The target is the ascorbate-specific PTS system EIIA component from Enterobacterales.

Target sequence: MQVPEFIGYRFTHSNADWQQAIHKCSEPLLKTGLIASDYVDAIISETLENGPWYIISPGFALPHARPEQGVLTTRTSFSLLRLAHPVVFDNGDPASLIIILAAGSGQQHIKAITQLFTWLDDGRLENILHASNQAELDLLLVPE

Starting minibinder: SREEKERRARELKEEARDLLREGLKDVEEGVELVKQYLRVFAKLGVVPREDAEDMIEWIEARAGKYGLPEFVKIVEFLLNSILRVYLQ

Predicted starting complex, target first:
């Protein structure tokens, strides 16, 4: 798989706390029935207990939970939220890019992460982090 | 027991994080370190061997693309993620 399957990708100017941002990012996956609300709850509960362990680099968070905690599909999917106003987690870490991963098995989960990182190589992550609106995001995420 | 193996895996992950942050001379040394921990997770049975080896192959193929600080962040995330997926 060369391009991750983004069920939704949105740019928002809304101010939100980090829980609201995770919910907003998860909406495309919830609305299409790919995850249950329990999956979002699992992500939030883990973050409250152990902090935002899924922050990879400044401003970029990749929340996920175990597939059995509410992934309803056997395939891999992502949803992306780019925030003009970074959210700040309880430990002070900021995020202006949230990508939620839903994968149907442990193996699919691991492969999805490494494929996402490969796809973000060569400046794509930086371009997404510098996007200023939905149209710029569309150009970066729509398959050619 | 499974609980004891999982507790040991979490302890080893914290040890790996500390070593990645403090002791690495270069990316090659970090690759060898992470390979050892992934293989121990597989030997403990907390991570399927195929998944550990697939991640090792990916890390080896990409190690030359990163500087040391970037490499450390990526492999810390990967170690956290693989255990998060397979541990209760």
């Amino acid at each position: 798989m060369q391009v991750p399957e983004f069920i939704g990708y949105r740019f928002t100017h809304s101010n939100a706390d980090w829980q609201q941002a995770i919910h907003k990012c998860s909406e495309p996956l919830l609305k299409t029935g790919l995850i249950a609300s329990d999956y979002v709850d699992a992500i939030i509960s883990e973050t409250l207990e152990n902090g935002p362990w899924y922050i990879i680099s400044p401003g970029f968070a990749l929340p996920h939970a175990r597939p059995e905690q509410g992934v309803l599909t056997t395939r891999t999917s992502f949803s992306l939220l780019r925030l003009a106003h970074p959210v700040v987690f309880d430990n002070g870490d900021p995020a202006s890019l949230i990508i939620i991963l839903a994968a149907g098995s442990g193996q699919q989960h691991i492969k999805a992460i490494t494929q996402l990182f490969t796809w973000l190589d060569d400046g794509r992550l930086e371009n997404i982090l510098h996007a200023s609106n939905q149209a710029e995001l569309d150009l970066l995420l729509v398959p050619e | 027991s499974r609980e004891e193996k999982e507790r040991r895996a979490r302890e080893l992950k914290e040890e790996a994080r500390d070593l990645l942050r403090e002791g690495l001379k270069d990316v090659e040394e970090g690759v060898e370190l992470v390979k050892q921990y992934l293989r121990v997770f597989a030997k403990l049975g907390v991570v399927p061997r195929e998944d550990a080896e697939d991640m090792i192959e990916w890390i080896e193929a990409r190690a030359g693309k990163y500087g040391l600080p970037e490499f450390v962040k990526i492999v810390e995330f990967l170690l956290n993620s693989i255990l998060r997926v397979y541990l209760q």

All structures and binding effects described here are computational predictions, not measurements.

## Position 54: aspartate to asparagine

D54->N is predicted to be neutral, so the starting design remains the reference. The aspartate on binder helix 3 only grazes target K111, and the asparagine has no lasting partner. Binder W58 also loses its hydrogen bond to the target's T114 backbone, at no apparent cost.

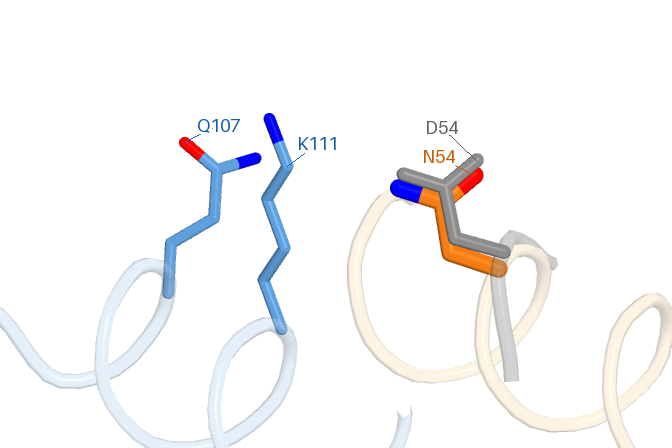
D54->N near target Q107 and K111, with the old side chain in gray, the new one in orange and target residues in blue. These views use one predicted model apiece and draw its polar contacts as dashes; some don't hold up in repeat predictions, and the text doesn't count them.

## Position 77: phenylalanine to leucine

F77->L ranks lower. From helix 4, the phenylalanine nestles among target Y54, I56, L62, H64, I113 and F117. Leucine picks up W53 but no longer reaches L62, H64 or I113, suggesting that it underfills this largely hydrophobic pocket. A new contact between binder K73 and target I56 does not compensate.

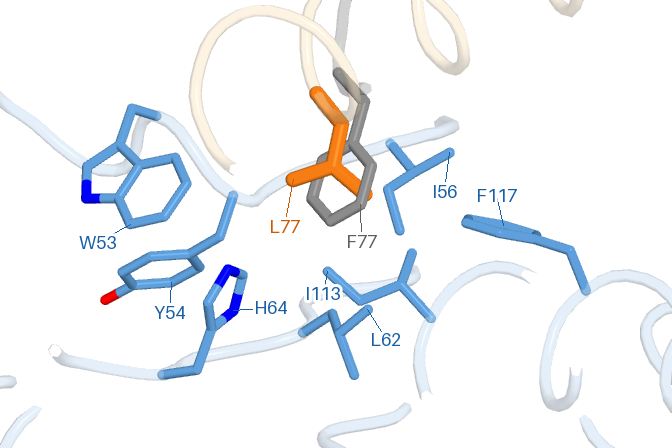
F77->L among target W53, Y54, I56, L62, H64, I113 and F117.

## Position 51: aspartate to histidine

D51->H is expected to be a weaker binder. Both side chains lie against target Q107 from helix 3, but binder Y86 loses its hydrogen bond to the Q107 backbone. The ring may be an awkward fit here.

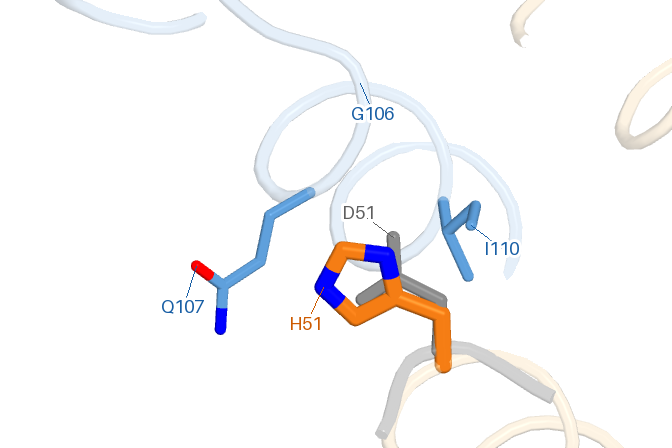
D51->H beside target G106, Q107 and I110.

## Position 78: leucine to methionine

With L78->M, predicted binding is essentially unchanged. Either residue rests against target F117 from helix 4, so a similarly sized hydrophobic side chain seems to serve equally well.

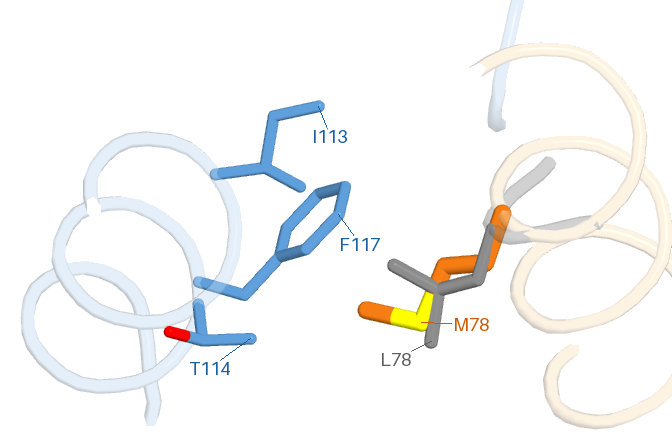
L78->M near target I113, T114 and F117.

## Position 36: glutamine to glutamate

Q36->E ranks higher and becomes the reference. Neither side chain, on helix 2, makes sustained contact with the target. A backbone hydrogen bond appears from binder L87 to target R66, but any effect is indirect, and the contacts do not clearly explain the gain.

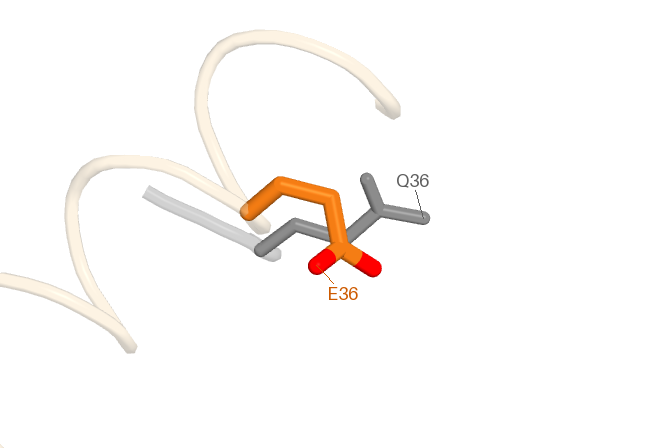
Q36->E, with no target residue close enough to draw.

## Position 80: asparagine to glutamine

N80->Q ranks level with the reference and is not kept. The longer amide on helix 4 preserves the contact with target W53. A salt bridge forms between binder D54 and target K111 without evident benefit.

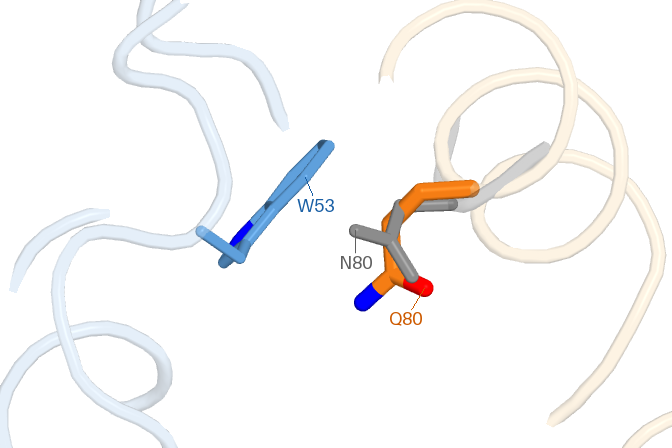
N80->Q next to target W53.

## Position 77: phenylalanine to valine

The F77->V variant is predicted to bind worse. Of the target residues surrounding the phenylalanine, valine reaches only I56, and the bond from binder L87 to target R66 disappears. As with leucine, hydrophobicity alone appears insufficient.

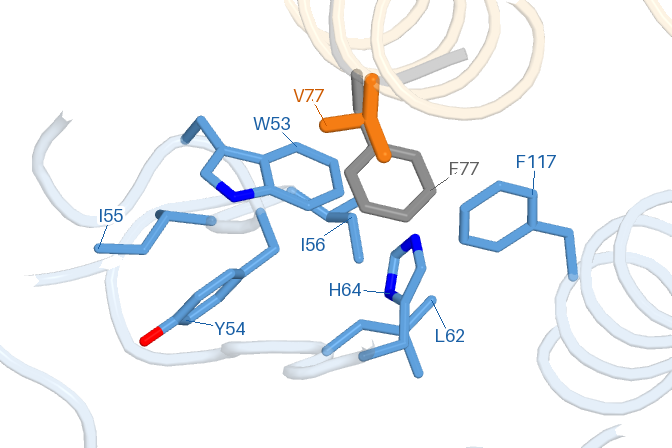
F77->V among target W53, Y54, I55, I56, L62, H64 and F117.

## Position 84: arginine to proline

R84->P is predicted to be strongly deleterious. Although close to the like-charged target R66, the arginine lies along target W53, forms a salt bridge with E46 and hydrogen-bonds to Q69. Proline merely brushes R66. It probably also distorts helix 4, since binder R62, L78 and Y86 lose contacts too.

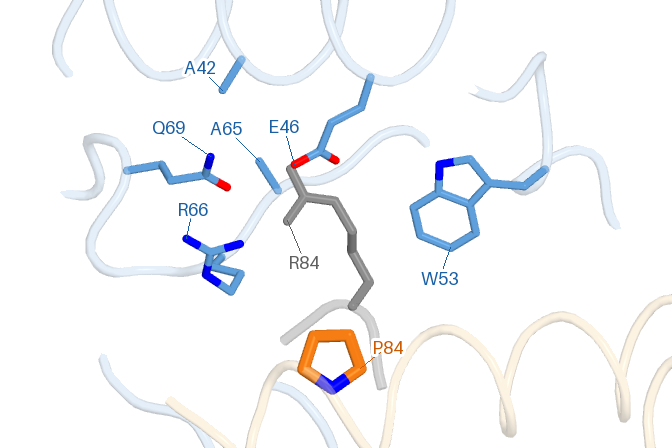
R84->P near target E46, W53, R66 and Q69.

## Position 51: aspartate to lysine

D51->K ranks far lower. Lysine still touches target Q107 but lacks the hydrogen bond that aspartate makes in the current reference. Binder Y86 loses its interactions with target G106 and Q107, and binder L87 its bond to target R66. A positive charge may be unwelcome with target K111 nearby.

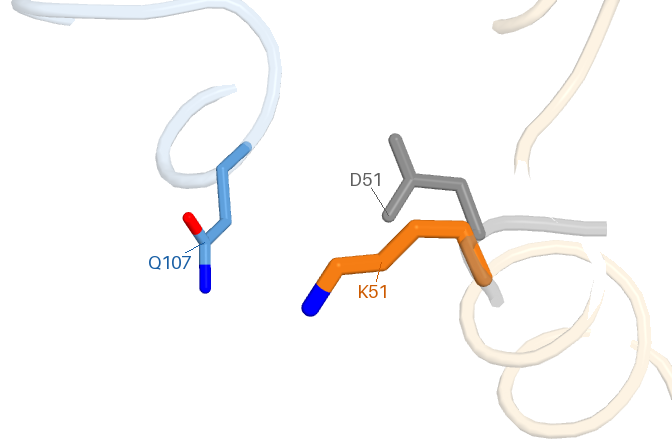
D51->K beside target Q107.

## Position 65: lysine to tyrosine

K65->Y makes no real difference to the ranking and is dropped. The helix 3 lysine touches target D121 and pairs with D122, whereas tyrosine only skims D122. Binder R62 now contacts target D121, which may offset the loss, or the salt bridge may simply contribute little.

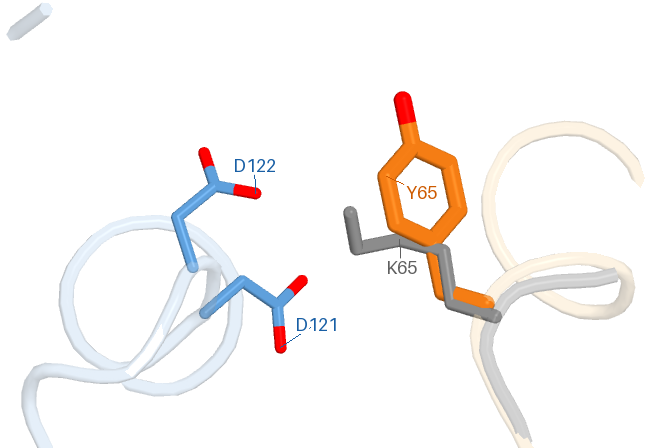
K65->Y near target D121 and D122.

## Position 50: glutamate to serine

E50->S is predicted to be neutral, and the reference stands. In this background, either helix 3 residue has only marginal contact with target Q107. The bond from binder L87 to target R66 vanishes without a penalty, so it seems dispensable.

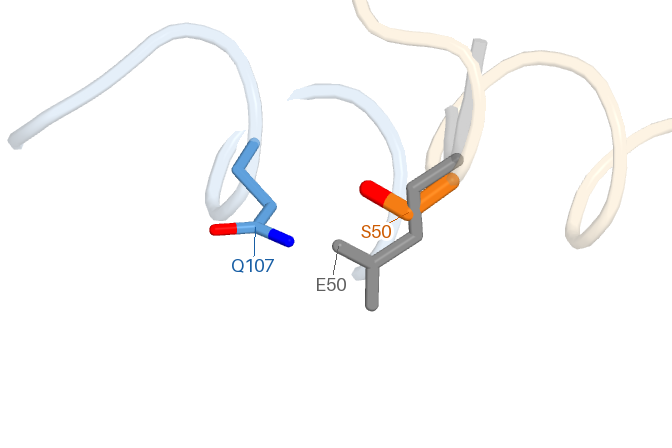
E50->S near target Q107.

## Position 84: arginine to aspartate

A weaker binder is expected from R84->D. The short acid gives up the arginine's interactions with target E46, W53 and Q69 and just grazes A65 and R66, although binder F77 gains contact with target W53. Together with proline, this suggests that the arginine's reach and charge both matter.

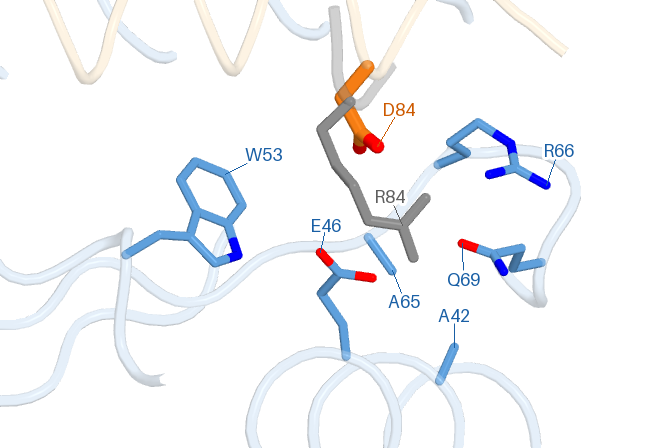
R84->D near target E46, W53, A65, R66 and Q69.

## Position 51: aspartate to glutamine

D51->Q ranks about the same and is not carried forward. Glutamine stays against target Q107 without hydrogen-bonding to it, and binder L87 releases target R66. Neither loss can therefore explain the lysine result alone. Histidine and lysine both disturb binder Y86 while glutamine does not, which may be the relevant difference.

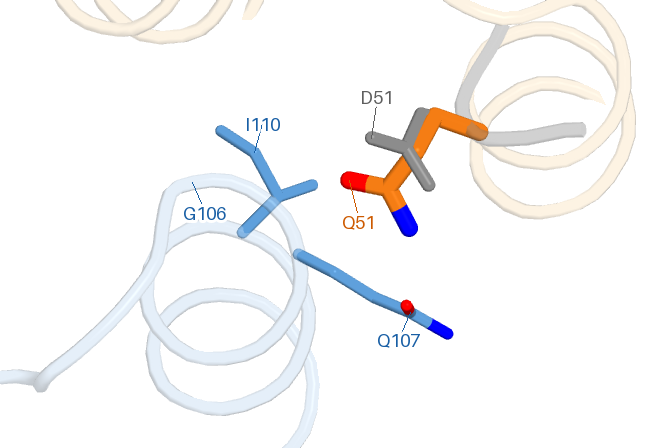
D51->Q beside target G106, Q107 and I110.

## Position 77: phenylalanine to methionine

F77->M is predicted to bind much worse. Methionine retains target Y54, I56 and F117 but misses L62, H64 and I113. Binder R84 and L87 also lose contacts, while binder S81 gains a hydrogen bond to target H109. The pocket seems to favor a broad aromatic ring, though the contacts do not explain why methionine's penalty is larger than valine's.

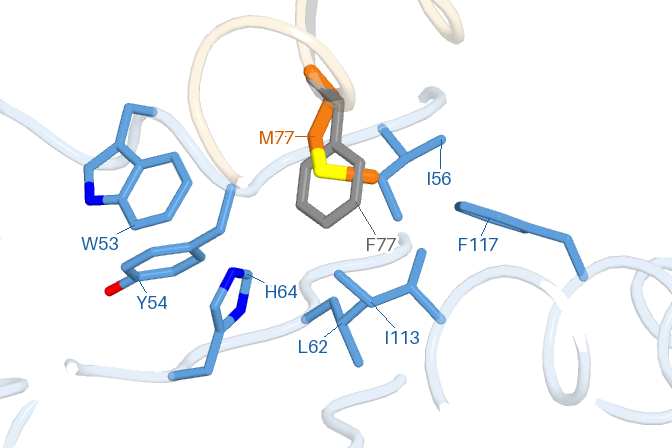
F77->M among target W53, Y54, I56, L62, H64, I113 and F117.

## Position 81: serine to asparagine

S81->N ranks much lower. The serine on helix 4 hydrogen-bonds to target H64. The variant cannot be placed reliably on the target, so its contacts are unknown, but a plausible inference is that this spot has no room for the larger amide.

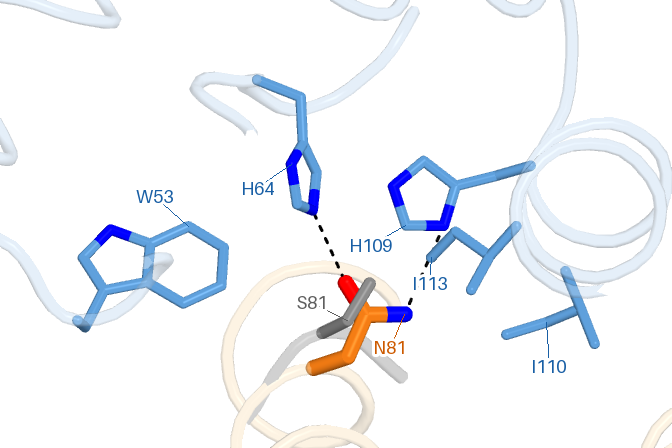
S81->N near target W53, H64, H109, I110 and I113.

## Position 46: valine to lysine

V46->K is expected to be a much stronger binder and is kept. The valine, in the loop between helices 2 and 3, has no persistent target contact. After the substitution, binder K46 and G45 both make backbone hydrogen bonds to target Q107, and binder L38 and V47 settle against target I110.

In exchange, binder D51 leaves target Q107, and binder W58 leaves target T114 and T118. The gain likely reflects a shifted pose that brings the loop into the interface, since the lysine forms no salt bridge.

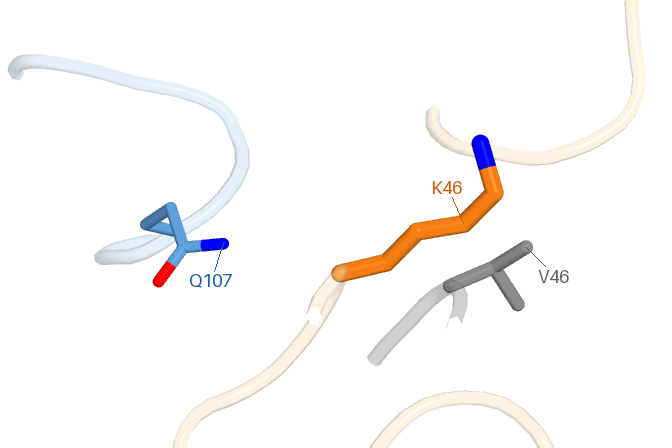
V46->K beside target Q107, with the old binder overlaid on the new pose.

## What the predictions favor

The best design carries Q36->E/V46->K. It ranks far higher than the starting design, and its interface is predicted with confidence.

Final sequence: SREEKERRARELKEEARDLLREGLKDVEEGVELVKEYLRVFAKLGKVPREDAEDMIEWIEARAGKYGLPEFVKIVEFLLNSILRVYLQ

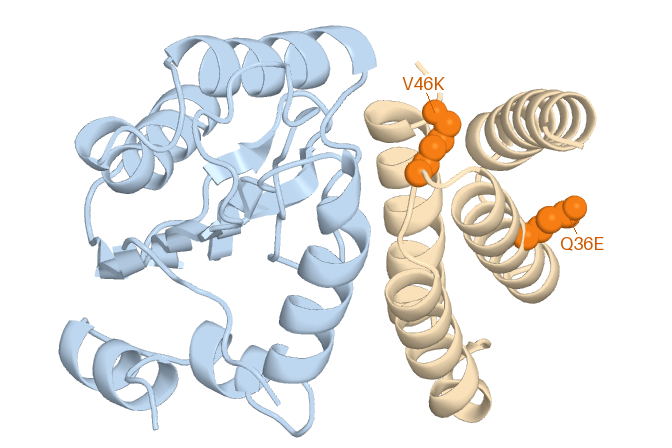
The final complex, with the target in pale blue, the binder in pale orange and the changed side chains as orange spheres.

The predictions favor a binder anchored by helix 4. Binder position 77 suits phenylalanine, filling the target pocket of W53, Y54, I56, L62, H64, I113 and F117. Position 81 suits a small hydrogen-bonding serine, facing target H64 and H109. Position 84 suits a long, positive arginine that lies along target W53 and pairs with E46.

The other favored feature is engagement of target Q107 by the backbone of the binder loop around K46. Next to it, binder L38, V47, M55 and Y86 cover target I110, while on helix 3, W58 and R62 reach target D121. These supporting side chains were not varied, so their individual importance is untested.

Binder positions 50, 54, 65, 78 and 80 tolerate the substitutions tried, as does 51 with glutamine, though all were tested before the pose shifted. The predictions argue against aliphatic replacements at 77, asparagine at 81, proline or aspartate at 84, and histidine or lysine at 51.